# Reshaping a minibinder against a DUF6166 domain

The binder covers a face of β-strands and an adjoining loop on its target, a DUF6166 domain-containing protein from Zavarzinella formosa. The strands mix nonpolar side chains with threonines and acidic residues, while the loop carries a leucine, a glutamate and a run of glycines.

Target sequence: MRHYVGDRNPDGCEVMVTDLTHEGGGYPLDPRNDLRNYSPDGFEFGYSGSGPSQLALAILADVLEDDNLAVKLHIDFKNKVISRLEGNTFSLFKEDVQPAIAQLGASQRR

The starting design, a helical minibinder of 88 residues: MSEEEKREEARRKAREYGREALRLLLRLYRAPADDVAELERIEAEVERLAEKIERDAPNRKVLAGALALLFVLRVLIKMARKRQAAAQ

Here is the predicted structure of the unmutated complex.
């Protein structure tokens, strides 16, 4: 069970991942600026923009463990999920995100 | 104490803190949404763990996993408290 948790604070948005199979149980979400560098200064969410695009890419790369697929799907994931997150915090379980990703992948293949 | 022994002790402590944080995370996940007292007990334990970690810092690299779990715990507690307040 993998869990993506974020909090916006005055210094920016921090996002951490929990995974019971990972040594230590948790780690900071890698922004994956190496795949696409939308936002070198960090993540955002709750609207459409470079920070939210970076967050969407980072989450999909972590969930899918397939960088090419993450790049292909992250804008749709941003529009359907990341841009609609409300408030200054979010909590996304991989088990709730995977069906949404699968739906996006099926649409893309068509 | 040798440098190698110091590093090994730090890793052992980090694993202990990580396991403690994971137990609290599971406890929080299982807590009934309307159980205010249980959420308060969990929050107290999280803050006690935070104090232990602060005492053993400064090696943030060794404690990275435990610190990530602590962040998650605090955010989830914040969200749960907001839900409880809205339900009152």
């Amino acid at each position: 069970m993998r869990h993506y948790v974020g909090d916006r604070n005055p210094d920016g948005c921090e996002v951490m991942v929990t995974d019971l199979t990972h040594e230590g149980g948790g780690y900071p979400l890698d922004p994956r600026n190496d795949l696409r560098n939308y936002s070198p200064d960090g993540f955002e969410f709750g609207y459409s923009g470079s920070g939210p695009s970076q967050l969407a890419l980072a989450i999909l790369a972590d969930v899918l463990e397939d960088d090419n697929l993450a790049v292909k799907l992250h804008i749709d994931f941003k529009n359907k999920v990341i841009s609609r997150l409300e408030g200054n915090t979010f909590s996304l379980f991989k088990e709730d995100v995977q069906p949404a990703i699968a739906q996006l992948g099926a649409s893309q293949r068509r | 104490m040798s440098e190698e022994e110091k590093r090994e002790e730090a890793r052992r402590k980090a694993r202990e803190y990580g396991r403690e944080a994971l137990r609290l995370l599971l406890r929080l996940y299982r807590a009934p949404a309307d159980d205010v007292a249980e959420l308060e007990r969990i929050e107290a334990e999280v803050e006690r763990l935070a104090e232990k970690i602060e005492r053993d810092a400064p090696n943030r690299k060794v404690l990275a996993g435990a610190l990530a779990l602590l962040f998650v715990l605090r955010v989830l507690i914040k969200m749960a408290r907001k839900r409880q307040a809205a339900a009152q």

Every structure here, and every gain, loss or lack of effect, is estimated by computation rather than measured. Each trial changes the current lead, meaning the best design so far, and is judged against it.

## Trial 1: A68I and L76F

Both changes enlarge side chains on helix 3, where Ala68 lies against the target's Met16, Gly26 and Tyr27, and Leu76 against its His3. The pair is predicted to be harmful. The variant has no reliable placement on the target. Crowding is plausible, though either change could be responsible.

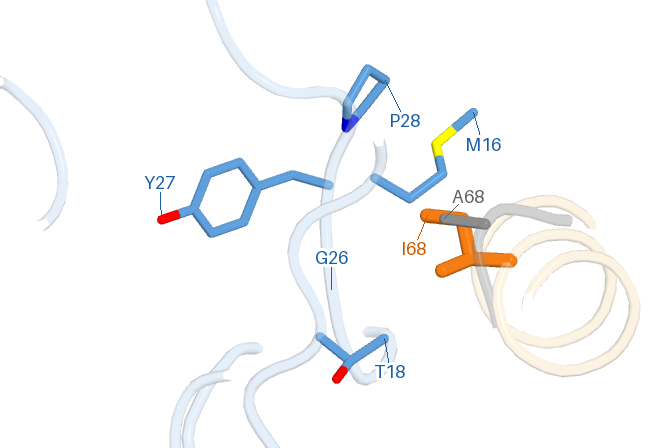
A68I, with the old side chain gray, the new one orange, and target residues including Met16, Gly26 and Tyr27 blue. Each close-up shows one of several predicted models, with close polar atoms joined by dashes; the text follows the consensus of the predictions, so the two can differ.

## Trial 2: L63G

This change removes the side chain of Leu63, a helix 3 residue with no lasting target contact. It is predicted to be very helpful, and the variant becomes the current lead.

Gly63 makes no steady contact either, but binder Gly65 gains a backbone-to-backbone hydrogen bond with target Gly26. Binder Leu25 and Leu69 largely take over from Leu22 against target Leu20, while contacts with the target's Phe93 and Tyr27 lapse. Glycine's flexibility may let the nearby backbone settle against the strand.

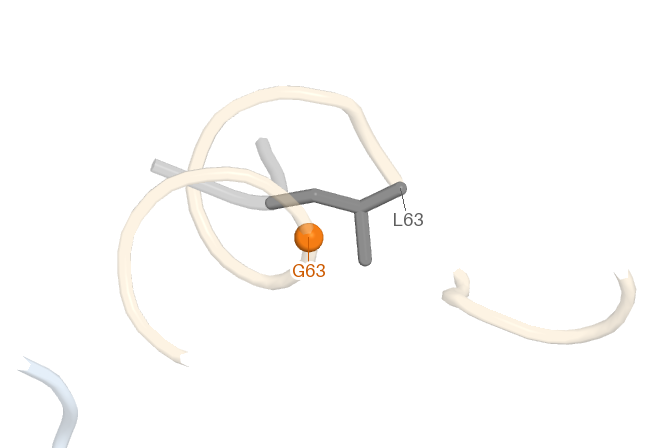
L63G, with no target residue near enough to draw.

## Trial 3: F71D and L76P

On helix 3, Phe71 spans the target's Val5, Asp7, Glu14 and Met16, and Leu76 meets its His3. Replacing them with aspartate and proline is predicted to be very harmful. No dependable complex emerges. Aspartate probably repels the acidic target residues, and proline may distort the helix.

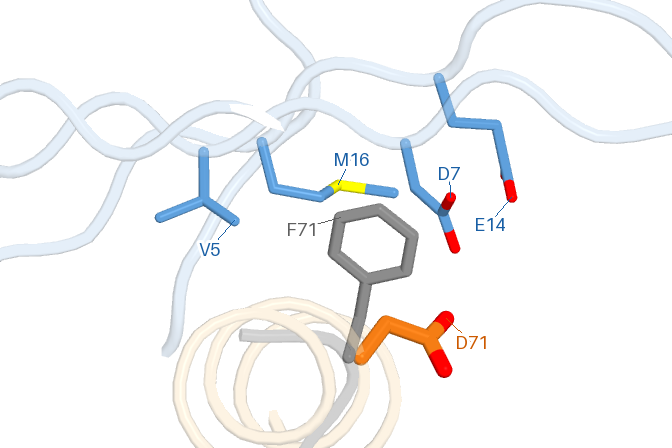
F71D overlaid on the earlier design's pose, beside target Val5, Asp7, Glu14 and Met16.

## Trial 4: L22I and V75F

Leu22 on helix 1 grazes target Leu20, while Val75 on helix 3 nestles among the target's Val5, Asp7 and Thr89. Together the changes are predicted to be very harmful, leaving the binder's position uncertain. A phenyl ring may not fit the valine's space, but its effect is not isolated.

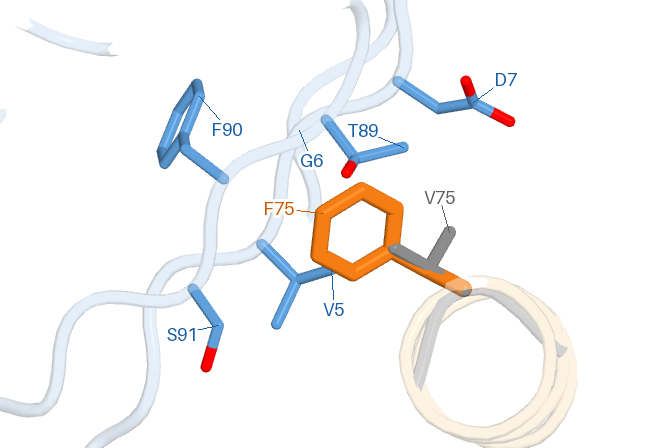
V75F superimposed on the earlier design's pose, near target Val5, Asp7 and Thr89.

## Trial 5: R15L and L22M

On helix 1, Arg15 forms a salt bridge with target Glu23, and Leu22 brushes target Leu20. The changes are predicted to be harmless but bring no gain, so neither is kept. The salt bridge disappears, and Met22 settles against target Leu20 as binder Leu25 leaves it. The bridge may be dispensable, or methionine may offset its loss.

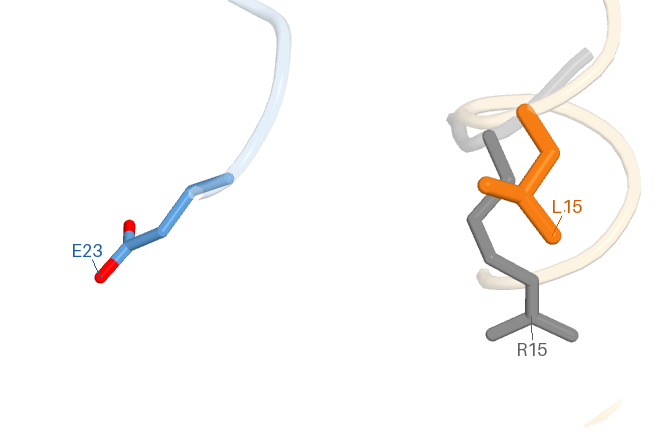
R15L beside target Glu23.

## Trial 6: R15E and Y29F

This trial reverses the charge of Arg15, the partner of target Glu23, and removes the hydroxyl from Tyr29, a helix 1 residue now without steady target contact. The prediction is that this is very harmful. Neither new residue engages the target, and binder Leu25 and Ala68 lose the target's Leu20 and Met16, respectively. Repulsion between the glutamates is a likely contributor, although Y29F may also matter.

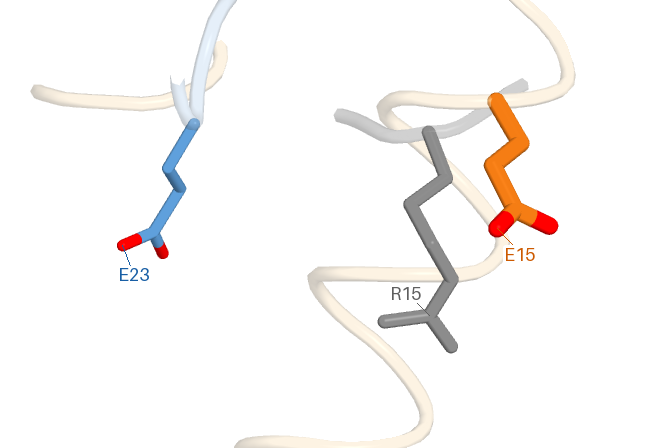
R15E and the target's Glu23.

## Trial 7: A21E

Ala21 on helix 1 has no regular partner on the target. Glutamate here is predicted to be harmful. It finds no partner either, and binder Leu69 loses contact with target Gly25. A charge may be poorly suited to the neighbourhood of the target's nonpolar Leu20.

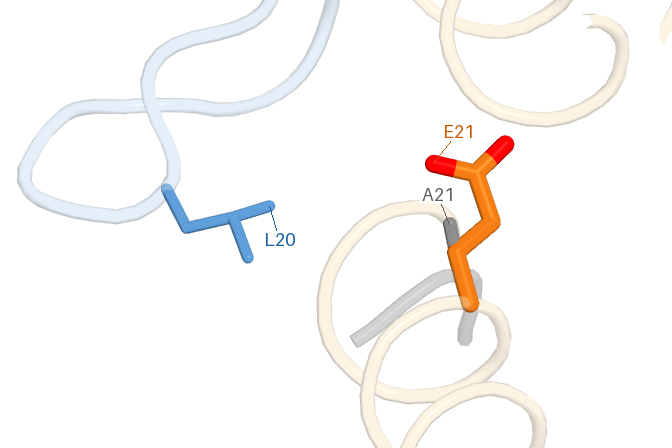
A21E near target Leu20.

## Trial 8: V72F and M79W

Aromatic residues replace Val72, which touches the target's Val5 and Thr18, and Met79, which touches its Thr89 and Ser91. These helix 3 changes are predicted to be very harmful. The binder finds no convincing position, perhaps because one or both bulky groups hold the helix off the strands.

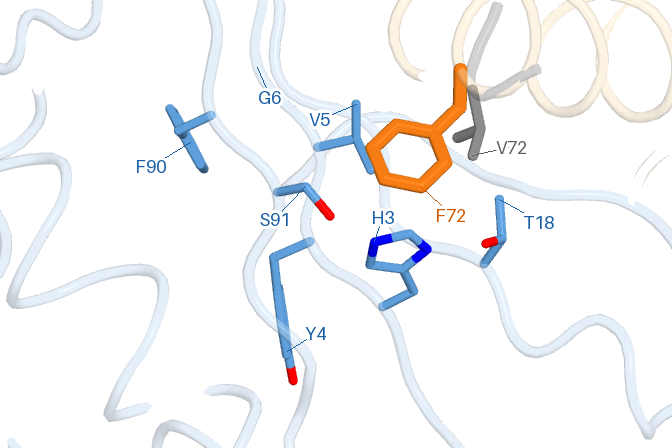
V72F placed on the earlier design's pose, with target residues including His3, Val5 and Thr18.

## Trial 9: R15Y

Arg15, salt-bridged to target Glu23, now changes alone. Tyrosine is predicted to be harmful. It makes no stable contact, binder Leu25 leaves target Leu20, and binder Gly65 loses its hydrogen bond to target Gly26. Since trial 5 gives up the bridge at no net cost, the lost backbone bond may be part of the explanation.

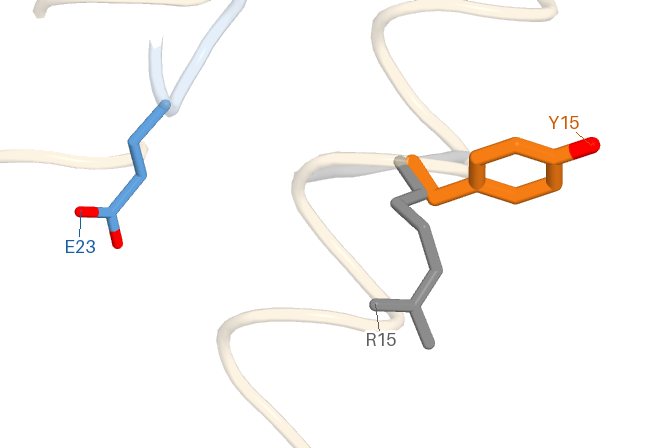
R15Y alongside target Glu23.

## Trial 10: A68M and L76F

Methionine replaces Ala68, which rests on the target's Met16 and Gly26, and phenylalanine replaces Leu76, next to its His3. The combination is predicted to be very harmful, with no trustworthy bound arrangement. Even a flexible side chain may be too large at position 68, but L76F could account for both this result and that of trial 1.

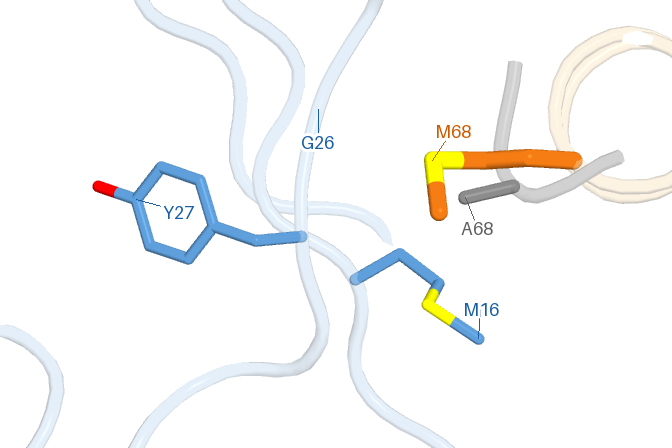
A68M with target Met16, Gly26 and Tyr27.

## Trial 11: G18N and Y29M

Neither Gly18 nor Tyr29, both on helix 1, touches the target consistently. Changing them is predicted to be helpful, and both changes enter the current lead.

Asn18 hydrogen-bonds to the backbone of the target's Glu23 and Gly24 and lies against its Gly25, while Met29 just reaches target Met1. Binder Leu69 and Phe71 lose the target's Leu20 and Val5, respectively. An amide suits the exposed backbone of a glycine-rich loop, which may explain the gain, though the two changes cannot be separated.

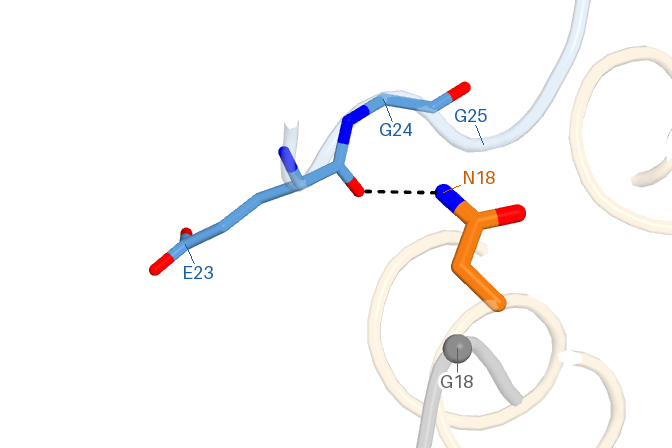
G18N beside target Glu23, Gly24 and Gly25.

## Trial 12: L76V

Leu76, which leans on target His3, is shortened to valine. This single change is predicted to be very harmful. Val76 scarcely reaches the histidine, although binder Phe71 regains target Val5. Leucine's length and shape probably matter, and β-branched valine is also less suited to a helix.

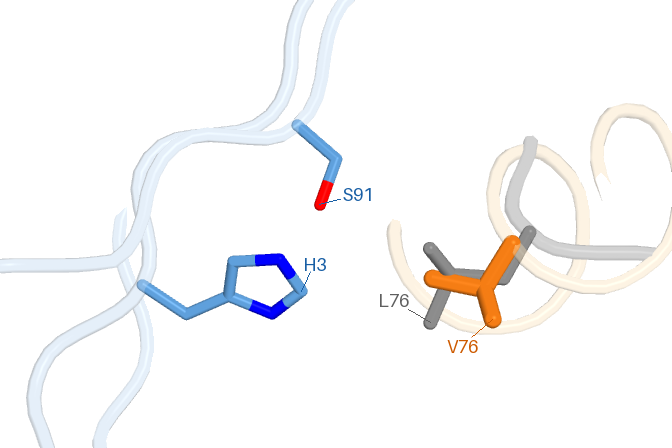
L76V with target His3 and Ser91.

## Trial 13: F71K and V75T

Phe71 covers the target's Asp7, Glu14 and Met16, and Val75 meets its Val5, Asp7 and Thr89. Making both polar is predicted to be very harmful. The complex is no longer well defined. Although lysine could complement the acids, this patch seems to prefer nonpolar cover.

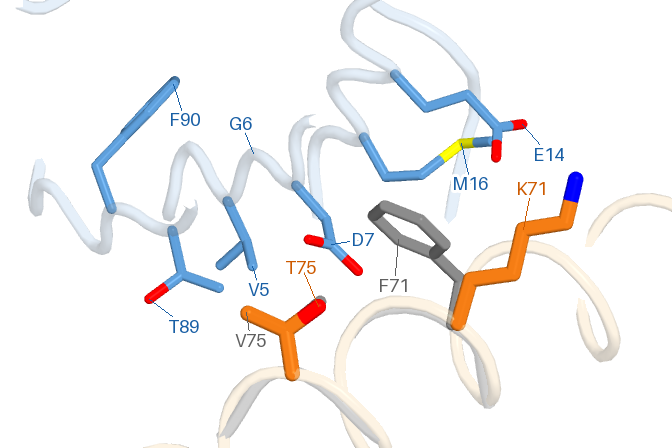
V75T and F71K overlaid on the earlier design's pose, near target Val5, Asp7, Glu14, Met16 and Thr89.

## Trial 14: L69Q

Leu69 on helix 3 contacts the target's Thr18, Gly25 and Gly26. Glutamine is predicted to be helpful and is carried forward. Of those partners, Gln69 keeps only Gly25. Binder Arg19 and Leu22 now meet target Glu23, and Leu22 also sits against target Leu20, while binder Asn18 loses its hydrogen bond to target Glu23. A polar side chain may suit this exposed backbone and let helix 1 resettle.

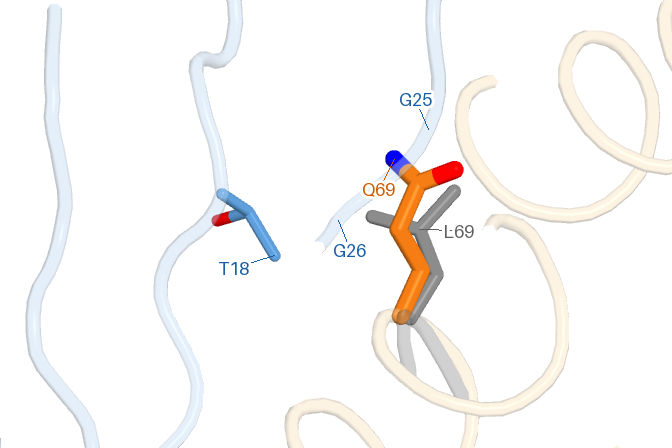
L69Q near target Thr18, Gly25 and Gly26.

## Trial 15: R19E and A68Q

Arg19 on helix 1 makes a salt bridge with target Glu23, and Ala68 sits against the target's Met16, Gly26 and Tyr27. Their joint replacement is predicted to be very harmful. Glu19 disengages, Gln68 loses target Tyr27, and binder Asn18 and Leu22 shed contacts with the target loop. Charge repulsion and crowding could both contribute.

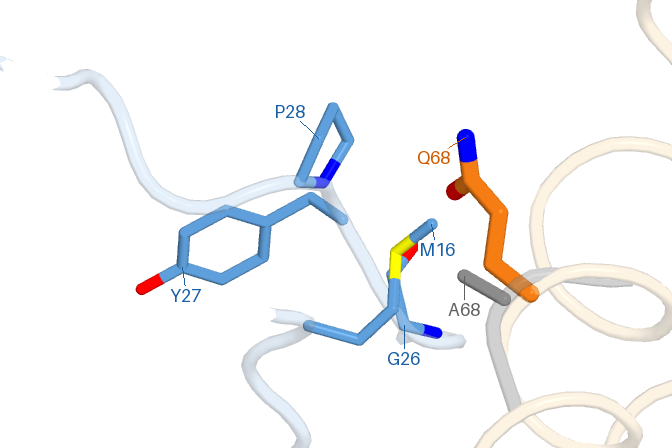
A68Q among target Met16, Gly26, Tyr27 and Pro28.

## Trial 16: A21Y and A31L

Ala21 on helix 1 and Ala31 in a binder loop both lack steady target contacts. Enlarging them is predicted to be helpful, and the current lead takes both changes.

Tyr21 hydrogen-bonds to target Thr18 and lies against both it and target Leu20, while Leu31 has no lasting contact. Binder Asn18 moves from the target's Gly24 and Gly25 to its Leu20. Binder Lys61 forms a salt bridge with target Glu23 as binder Arg19 stops resting against it. Tyrosine plausibly offers the nonpolar surface that glutamate lacks in trial 7, though A31L may contribute.

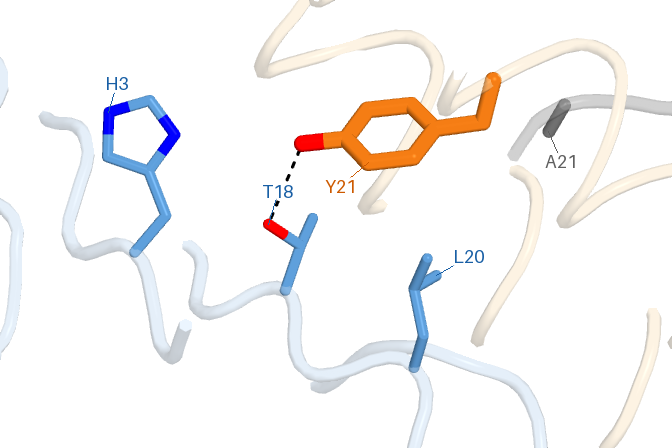
A21Y with target His3, Thr18 and Leu20.

## Trial 17: N18V and V75K

Asn18 now touches target Leu20, and Val75 remains among the target's Val5, Asp7 and Thr89. This pair is predicted to be very harmful, and no credible docking results. Burying a long, charged lysine may cost more than pairing with target Asp7 could repay, but N18V could share the blame.

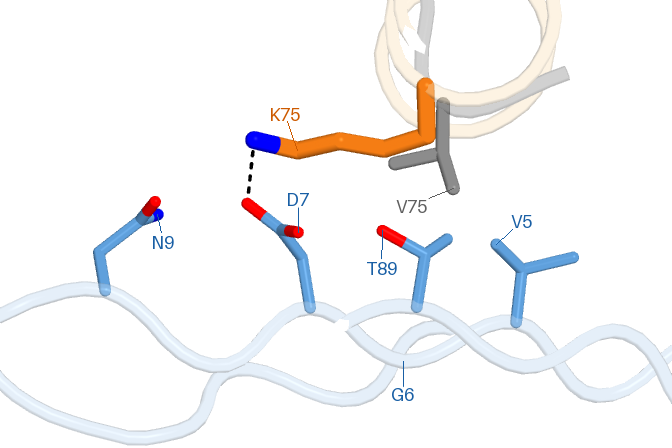
V75K superimposed on the earlier design's pose, near target Val5, Asp7 and Thr89.

## The resulting design

The best design comes from trial 16 and carries G18N, A21Y, Y29M, A31L, L63G and L69Q. It is predicted to be far better than the start, and its interface is modelled with confidence.

Final sequence: MSEEEKREEARRKAREYNREYLRLLLRLMRLPADDVAELERIEAEVERLAEKIERDAPNRKVGAGALAQLFVLRVLIKMARKRQAAAQ

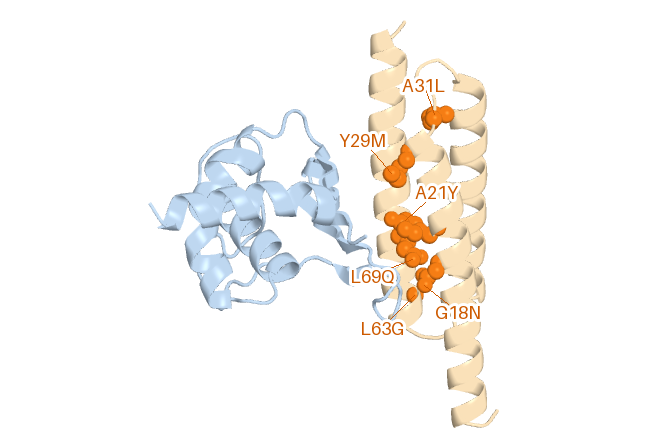
The whole final complex, with the target pale blue, the binder pale orange, and side chains that differ from the start as orange spheres.

## What this target wants from a binder

The predictions favor a largely nonpolar helix 3 fitted closely to the strands. That means small Ala68 over target Gly26, aromatic Phe71 across target Met16 and its neighbours, compact Val72 and Val75 around target Val5, and a full-length Leu76 at target His3. Binder Lys78 pairs with target Asp7, and binder Met79 covers target Thr89 and Ser91. Of these positions only 76 is changed alone, so the other preferences are less certain.

Around this core, the predictions favor glycine at binder position 63, amides at 18 and 69, and a tyrosine at 21 that reaches the target's Thr18 and Leu20. In the final model, binder Leu22 and Met29 add nonpolar contacts with target Leu20 and Phe93, and binder Lys61 supplies a positive partner for target Glu23. The predictions argue against extra bulk, new charges or proline in the helix 3 core, against shortening Leu76, and against acidic residues facing the target's loop.